# Reading a minibinder's interface with a YdeN-like protein

The target is a YdeN-like protein: MKVFIIHGTNGNSKENWFPWLKEELEKTNIETIVPDFPTGDMQSLSSWLESFQPYIGRIDGDCIFVGHSLGPAFILSVLEQIDTRIRAAFLVAPFVSKLGIEQFDKSNKTFVEKEFNWEKIKTNCTDFTVYASDNDPYVSLERSRFVADHTDAKFKVVHGAGHFNAAAGYTKFKQLLEDIKSALQ

The starting design is a 67-residue minibinder: RRYVILRNADVEFEYIDDGRRRRYSIRSGEFVVDADEDSEEAARLLFSLMSALFRAGIEYEYRSIED

Here is the predicted structure of the unmutated complex.
């Protein structure tokens, strides 16, 4: 069993709740991998796929993906490119569209300004959970609902969570940890 | 110029990026996969190919080479 935590736009492995979740999962002997993907001018779907290619043999029925913000769009792109079913995916504040903020839309373009093969994605994962905040300053509830609808996900609204980032007080995310543990049973 | 090479004993896959166009070729058997100059489509095809090779138990070497 292994968990991948995929950060968002201009993120890294040390931000938000990622280190805390890694530590908690590893206490129960669950290997947790938090890659540092290219950011800034190097942020693109192609550069993230290249960075992720060493993990191709680790994507199997004992794999869980956890993504924050832009990370979910990358996870969905991986799932539409493989022929291997994974255990589950947990998508925190996901979106697959422009946000209406020029610098973010430019950086996110290659991840979200494309068609997704939703039927292929659902073939490769049948257990999606989407978390959305009712006061996210970047990702509207409806953007995350769109992802939930197209993945047949469990849709969970977390009131007052902002963008589920450190600025909103999310250096831990206990509900996510409990939901991951439940999926392992 | 950037090259991506997928290689095993019976098949060598070669990806050539000359800055204006990307194309995939498989040396053994003359298998050429032309992709759009959009590097995103090329990267997705390459990732999917590597996943399929891994699942088939076909060993390969991945290399990215710059001129």
């Amino acid at each position: 069993m292994k968990v991948f935590i995929i950060h968002g736009t201009n993120g890294n492995s040390k931000e938000n709740w990622f280190p805390w979740l890694k530590e908690e999962l590893e206490k129960t002997n669950i290997e947790t991998i938090v890659p540092d993907f290219p950011t800034g001018d190097m942020q693109s779907l192609s550069s993230w796929l290249e960075s992720f290619q060493p993990y191709i043999g680790r994507i199997d029925g004992d794999c869980i993906f956890v993504g924050h913000s832009l990370g979910p769009a990358f996870i969905l792109s991986v799932l539409e490119q493989i022929d291997t079913r994974i255990r589950a995916a947990f998508l925190v504040a996901p979106f697959v569209s422009k946000l209406g903020i020029e610098q973010f839309d430019k950086s996110n373009k290659t991840f979200v300004e494309k068609e997704f093969n939703w039927e292929k994605i659902k073939t490769n994962c049948t257990d999606f959970t989407v978390y959305a905040s009712d006061n996210d300053p970047y990702v509207s509830l409806e953007r995350s609902r769109f992802v939930a609808d197209h993945t047949d996900a469990k849709f969970k609204v977390v009131h007052g969570a902002g963008h589920f980032n450190a600025a909103a007080g999310y250096t831990k995310f206990k509900q996510l940890l409990e939901d991951i543990k439940s999926a392992l049973q | 110029r950037r090259y991506v090479i997928l290689r095993n004993a019976d098949v060598e896959f070669e990806y050539i990026d000359d800055g204006r166009r990307r194309r995939y070729s498989i040396r053994s058997g003359e298998f050429v996969v032309d992709a759009d100059e959009d590097s995103e489509e090329a990267a997705r095809l390459l990732f999917s190919l590597m996943s399929a090779l891994f699942r088939a138990g076909i060993e390969y070497e991945y290399r990215s080479i710059e001129d």

The site is a largely helical surface of the target. L49, F52, I56, V78 and I82 form a hydrophobic patch, bordered by the polar residues S46, E50, Q53, Q81 and D83. The binder lays its helix across this patch, with its first and fifth strands reaching toward target E50.

All structures and binding effects here are computational predictions, not measurements. Each step makes one or two substitutions in the parent sequence, meaning the best binder so far, and is compared with that parent.

## Step 1: S39→Q and R55→L

On the binder's helix, S39 only grazes target S46, while R55 rests against target D83 and hydrogen-bonds to its backbone. In our computational screen, the pair is predicted to weaken binding sharply, and no reliable bound arrangement emerges. Leucine's side chain cannot donate that hydrogen bond, which may matter, but either substitution could be responsible. The parent sequence stands.

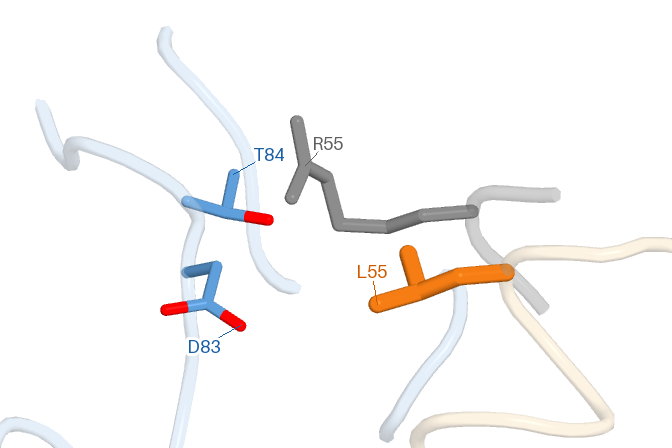
R55→L overlaid on the parent's pose near target D83 and T84, with the old side chain gray, the new one orange and target residues blue. Here and below, any dashes link polar atoms that lie close in one sampled model; the discussion ignores those that don't recur across predictions.

## Step 2: E40→R

Binder E40, early in the helix, touches target L45, S46 and T110 and hydrogen-bonds to both the side chain and backbone of S46. The E40→R variant shows much poorer predicted binding and is dropped. It cannot be placed on the target with confidence. A likely reason is that a carboxylate accepts hydrogen bonds from S46, a role the longer, positively charged arginine cannot fill.

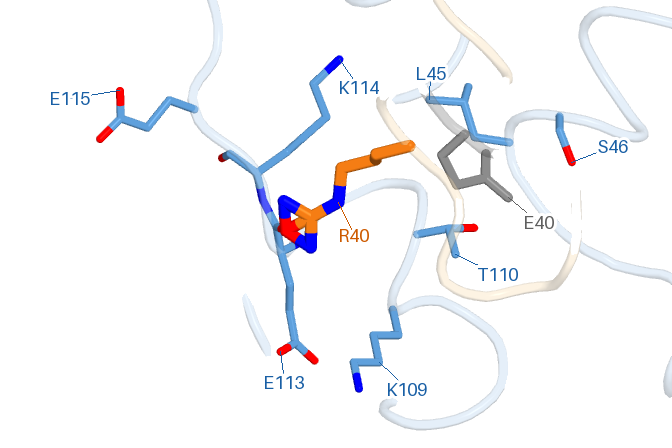
E40→R among target L45, S46, T110 and K114.

## Step 3: Y62→P

Y62, on the binder's fifth strand, hydrogen-bonds to target E50 and lies against Q53. With Y62→P, the binder is expected to hold the target far less firmly, so tyrosine stays. The complex becomes uncertain. Proline removes both the aromatic side chain and the backbone NH, so it may distort the strand as well as giving up its contacts.

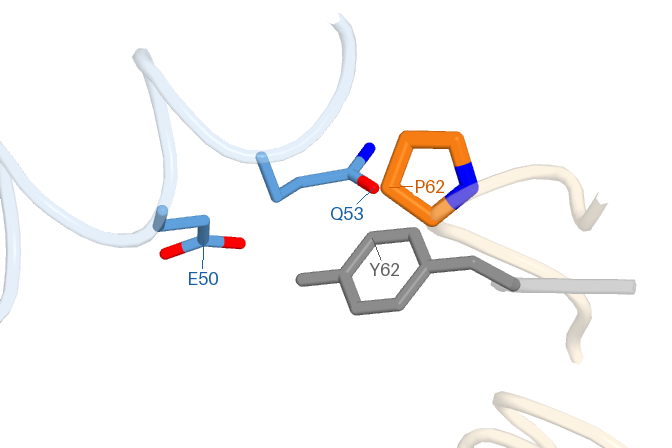
Y62→P overlaid on the parent's pose beside target E50 and Q53.

## Step 4: E66→P

E66 sits in the binder's C-terminal tail and has no consistent contact with the target. Here E66→P is predicted to strengthen binding, and it enters the parent sequence.

Proline does not settle against the target either. Elsewhere, binder Y62 gains packing against target E50, while binder R55 loses its hydrogen bond to the backbone of target D83. These shifts do not clearly explain the gain.

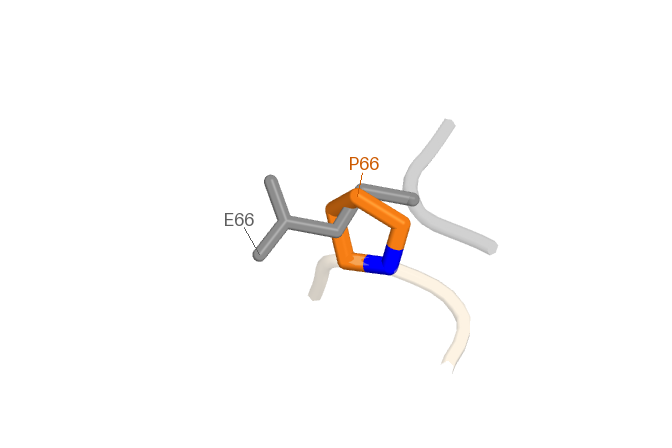
E66→P, with no target residue near enough to draw.

## Step 5: F47→E and S51→I

From the middle of the binder's helix, F47 reaches target L49, F52, Q53, I56, V78 and I82. A turn later, binder S51 brushes target I56 and Q81 through D83. The double variant shows far poorer modelled binding, lacks a dependable pose and is set aside. Burying a charge in the hydrophobic patch is the likeliest cost, although the effect of S51→I cannot be separated from it.

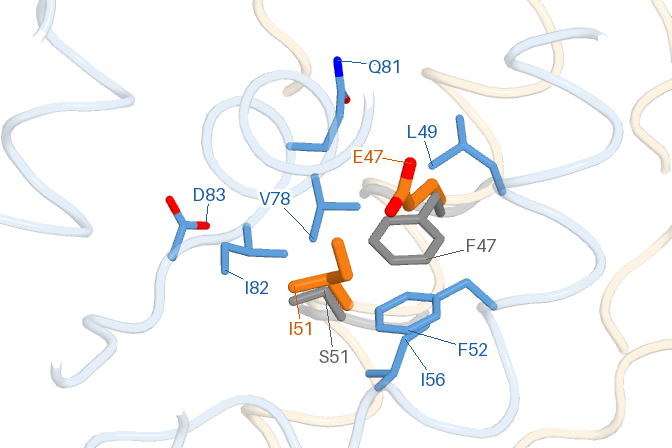
F47→E and S51→I overlaid on the parent's pose, with target L49, F52, I56, V78 and I82.

## Step 6: R2→G

R2, on the binder's first strand, forms a salt bridge with target E50. With R2→G, the binder is predicted to hold the target about as firmly, and the parent keeps arginine. The bridge disappears, while binder E40 picks up contact with target L45. Surface salt bridges compete with water and often contribute little, which may be the case here.

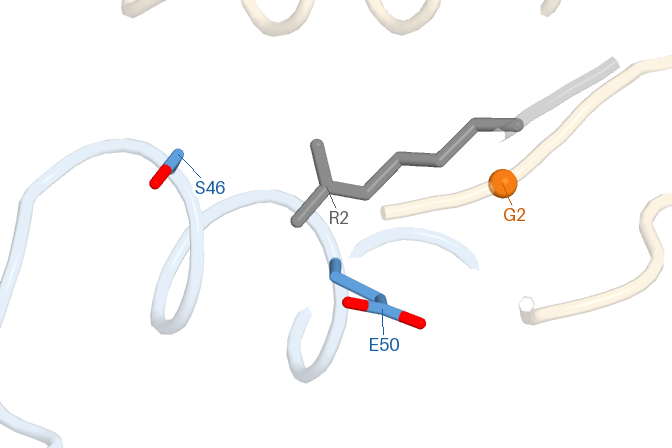
R2→G near target S46 and E50.

## Step 7: P66→R

Binder P66 has no lasting contact with the target. In the screen, P66→R is predicted to weaken binding greatly, so proline remains. The variant has no well-defined position on the target. An effect on the tail's shape or the binder's charge balance is possible, but the contacts offer no explanation.

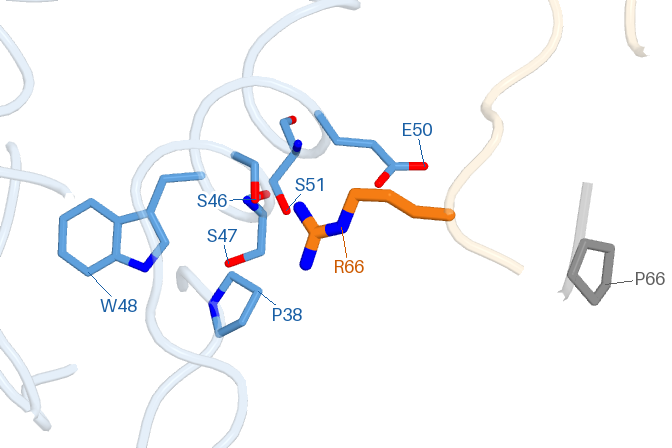
P66→R overlaid on the parent's pose, with target S46, S47, W48 and E50.

## Step 8: A43→L and F47→I

Binder A43 lies against target S46, one helical turn from where binder F47 covers the hydrophobic patch. The variant carrying both substitutions shows much poorer computed binding and is not kept. No convincing complex forms, although both new side chains are hydrophobic. Shape is a plausible cause: leucine may crowd target S46, and isoleucine may lack the ring's reach.

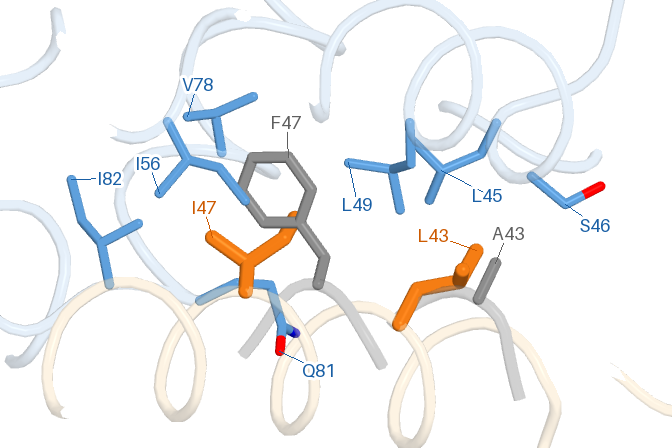
A43→L and F47→I overlaid on the parent's pose, facing target S46, L49, I56 and V78.

## Step 9: R44→I and M50→R

On the binder's helix, R44 touches target L45 and Q81, and M50 touches target Q53 and I56. With both substitutions, the binder is predicted to hold the target more firmly, and this becomes the parent sequence.

I44 keeps contact with target Q81, while R50 lies along target Q53 and forms a salt bridge with target E50. The binder's second strand also engages: I16 meets target E80 and Q81, with a backbone hydrogen bond to Q81. Binder F47, S48 and F54 each lose some packing. The shorter residue at 44 may let the strand approach, but neither substitution can take sole credit.

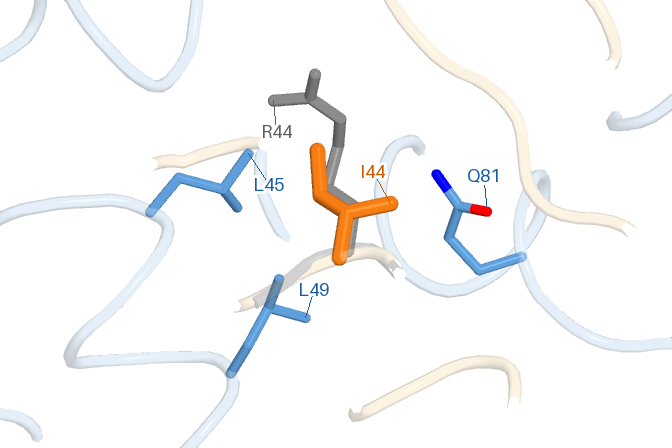
R44→I beside target L45, L49 and Q81.

## Step 10: I16→H

Binder I16 now nestles against target E80, Q81 and N117, with its backbone bonded to Q81. The I16→H variant shows far poorer predicted binding, so isoleucine stays.

Histidine retains the backbone bond, touches target E80 and K120, and even hydrogen-bonds to N117. However, binder D18 loses its packing against target E115, and binder G19 loses its backbone bond to N117. The polar ring seems to make its own contacts at the expense of the neighboring loop.

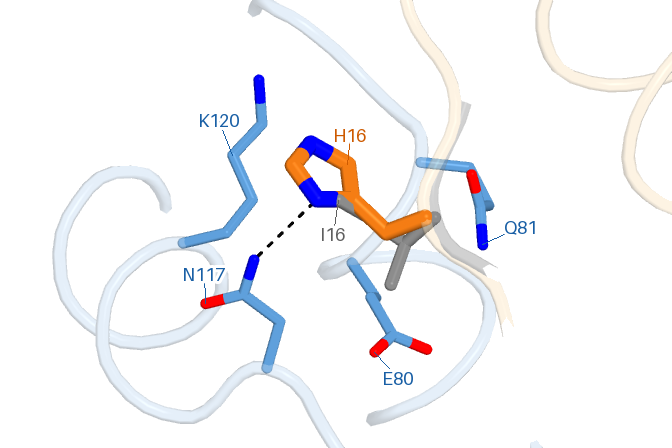
I16→H among target E80, Q81, N117 and K120.

## Step 11: I16→V and S39→P

Binder I16 again starts against target E80, Q81 and N117, while binder S39 skims target S46. Our screen predicts that this pair strengthens binding, and both are carried forward.

V16 keeps the packing with E80 and N117 and the backbone bond to Q81, and P39 still only skims S46. Binder R21 now rests on target K120, while binder R50 and Y62 lose their polar links to target E50. Valine suits a strand, and proline can suit the start of a helix, so either might help by steadying the binder's shape.

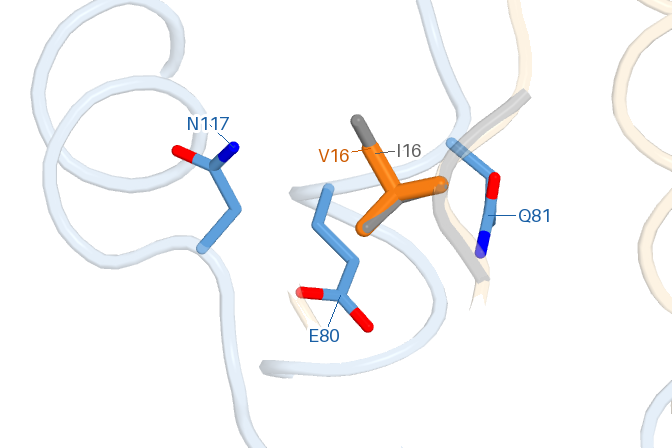
I16→V next to target E80, Q81 and N117.

## Step 12: P66→E

This substitution restores the starting residue in the binder's tail, where P66 makes no regular target contact. The P66→E variant shows essentially unchanged predicted binding, and the parent keeps proline. Glutamate also stays clear of the target, and binder F47 loses contact with target Q81. Proline's advantage in step 4 apparently depends on the rest of the sequence.

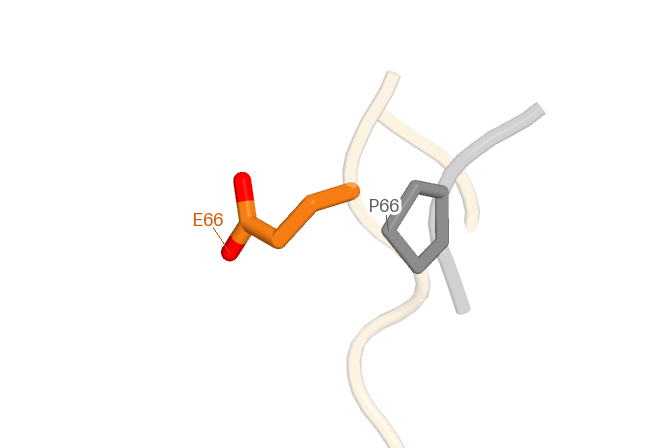
P66→E, with no target residue close enough to show.

## Step 13: D18→E and F47→V

In a binder loop, D18 touches target E115 and hydrogen-bonds to its backbone. Binder F47 spans target L49, F52, Q53, I56, V78 and Q81. With these substitutions, the binder is expected to hold the target less firmly, and neither is kept.

E18 preserves the hydrogen bond and reaches target K114. V47 still touches L49, I56 and Q81 but loses F52, Q53 and V78. The underfilled patch is the probable cost, even though binder S51 gains contact with target I82 and D83.

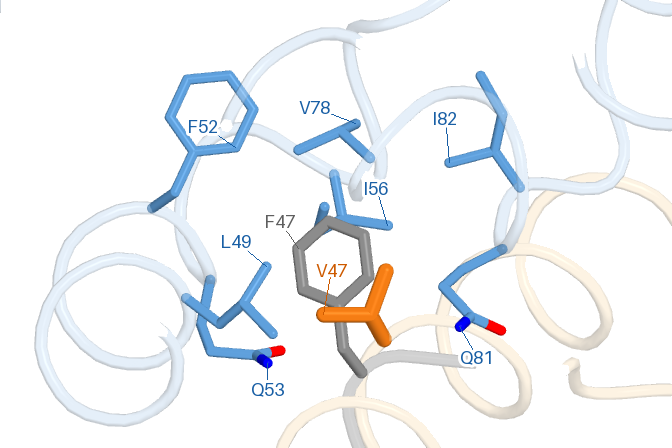
F47→V facing target L49, F52, Q53, I56 and V78.

## Step 14: F54→I

F54, late in the binder's helix, lies over target G57. F54→I is predicted to leave binding about the same, so the parent retains phenylalanine. Isoleucine covers G57 and also touches target I56. This edge of the interface appears to accept a hydrophobic side chain with or without a ring.

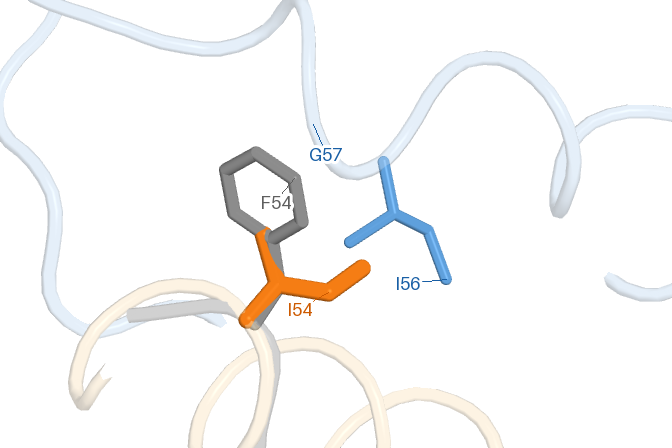
F54→I over target I56 and G57.

## Step 15: V16→D and I44→Q

Binder V16 sits against target E80 and N117 and bonds through its backbone to Q81. Binder I44 touches target L45 and Q81. The double variant shows much poorer modelled binding and is discarded.

Q44 adds hydrogen bonds to target Q81 and K114, but D16 loses steady contact altogether. The salt bridge from binder E14 to target K120 goes too, as does the bond from binder D18 to target E115. Repulsion between aspartate and target E80 plausibly pushes the strand away, though Q44 may share the blame.

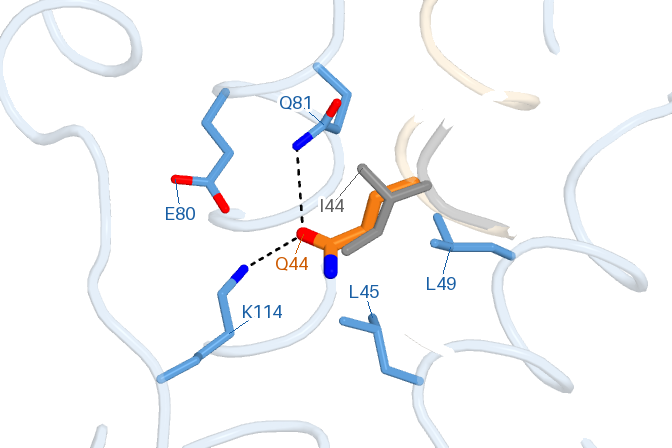
I44→Q among target L45, L49, Q81 and K114.

## Step 16: E14→K and E40→K

On the binder's second strand, E14 pairs with target K120 while lying near the like-charged D83. Binder E40 hydrogen-bonds to target S46 and touches T110. With both charges reversed, the binder is predicted to hold the target far less firmly, and the glutamates stay. No trustworthy pose results. Lysine can neither pair with K120 nor accept hydrogen bonds from S46. The latter fits step 2, although the two effects are not separated here.

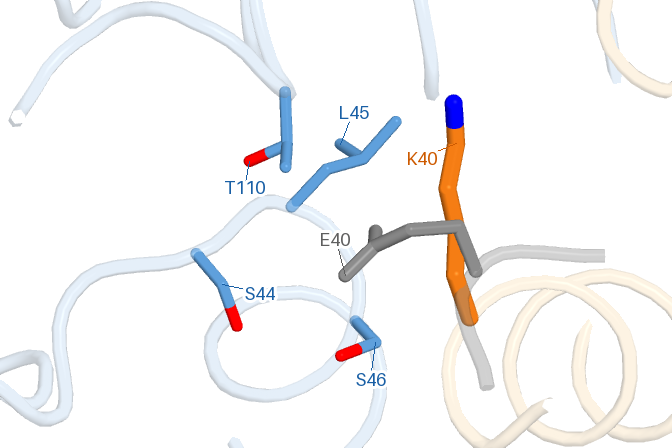
E40→K near target S44, L45, S46 and T110.

## Step 17: D18→K and R50→Y

Binder D18 hydrogen-bonds to the backbone of target E115, and binder R50 leans on target Q53. In the screen, the pair is predicted to weaken binding severely, leaving the parent as it is.

K18 hardly reaches E115, Y50 contacts target Q53 and I56, and binder F47 slips off target Q81. Since glutamate at position 18 keeps the hydrogen bond and lysine does not, the missing acceptor is a reasonable suspect. Tyrosine's bulk may also contribute.

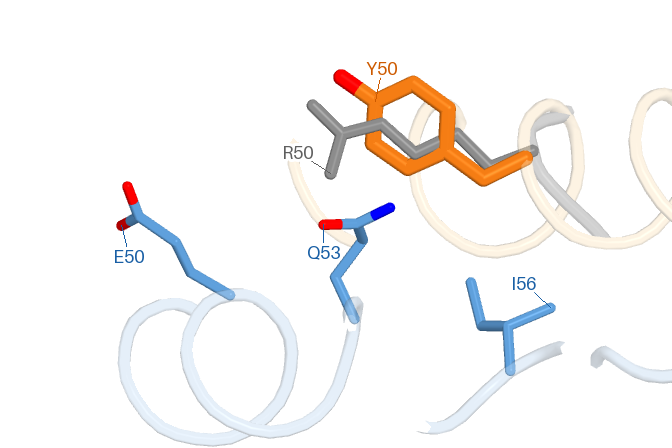
R50→Y beside target E50, Q53 and I56.

## Step 18: L46→V

L46, in the binder's helix, has no persistent contact with the target. The L46→V variant shows better predicted binding and becomes the parent sequence.

Valine only brushes target Q53. The clearer change is at target E50, which exchanges its salt bridge with binder R2 for one with binder R1 and gains a hydrogen bond from binder S64. The smaller side chain may adjust how the helix sits against the binder's own strands, making the benefit indirect.

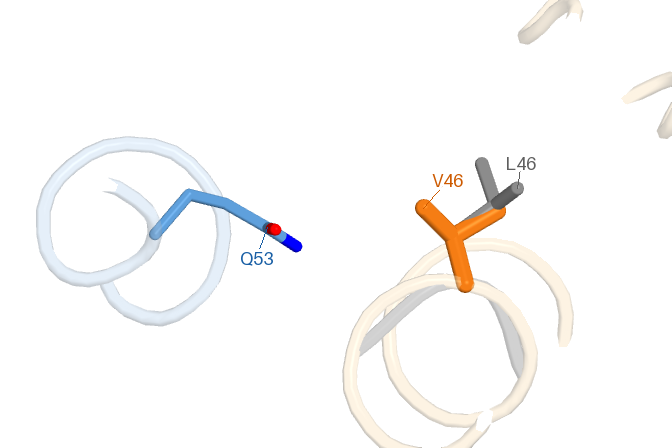
L46→V near target Q53.

## The top-ranked design

The step 18 variant is the best of the series: RRYVILRNADVEFEYVDDGRRRRYSIRSGEFVVDADEDPEEAAILVFSLRSALFRAGIEYEYRSIPD

It carries I16→V, S39→P, R44→I, L46→V, M50→R and E66→P. Its predicted binding is far better than that of the starting design, and its interface is modelled with confidence.

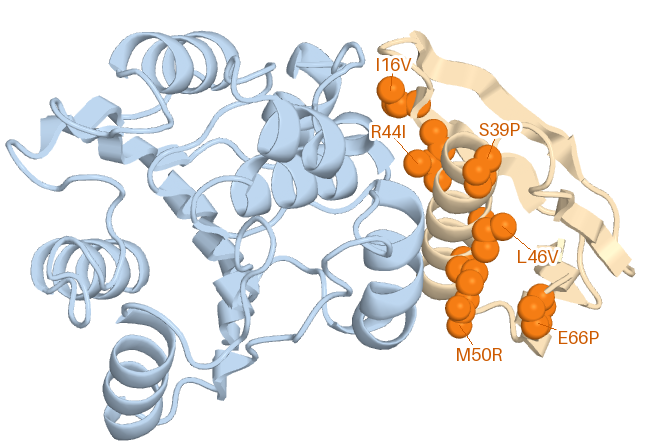
The final complex, with the target pale blue, the binder pale orange and side chains that differ from the start as orange spheres.

## What this target wants from a binder

The predictions favor a helix with a large aromatic residue, F47, on the target patch formed by L49, F52, I56 and V78. Every variant replacing it fares worse, although each also carries a second substitution. Beside this anchor, they favor an acidic hydrogen-bond acceptor at binder position 40 for target S46. The best design also has a small A43, a hydrophobic I44 against target L45 and Q81, and arginines at 50 and 55 reaching target Q53 and D83.

The binder's second strand and adjoining loop extend the interface. Here the predictions favor valine or isoleucine at 16, against target E80 and N117, flanked by acidic residues at 14 for target K120 and at 18 for the backbone of target E115.

Binder positions 2 and 54 tolerate the replacements tried, while 46 and 66 can matter with little or no direct contact. The predictions argue against a charged or smaller residue at 47, positive charge at 40, histidine or aspartate at 16, proline in the strand at 62 and arginine at 66. They also caution against gaining a local hydrogen bond at the price of loosening the strand and loop.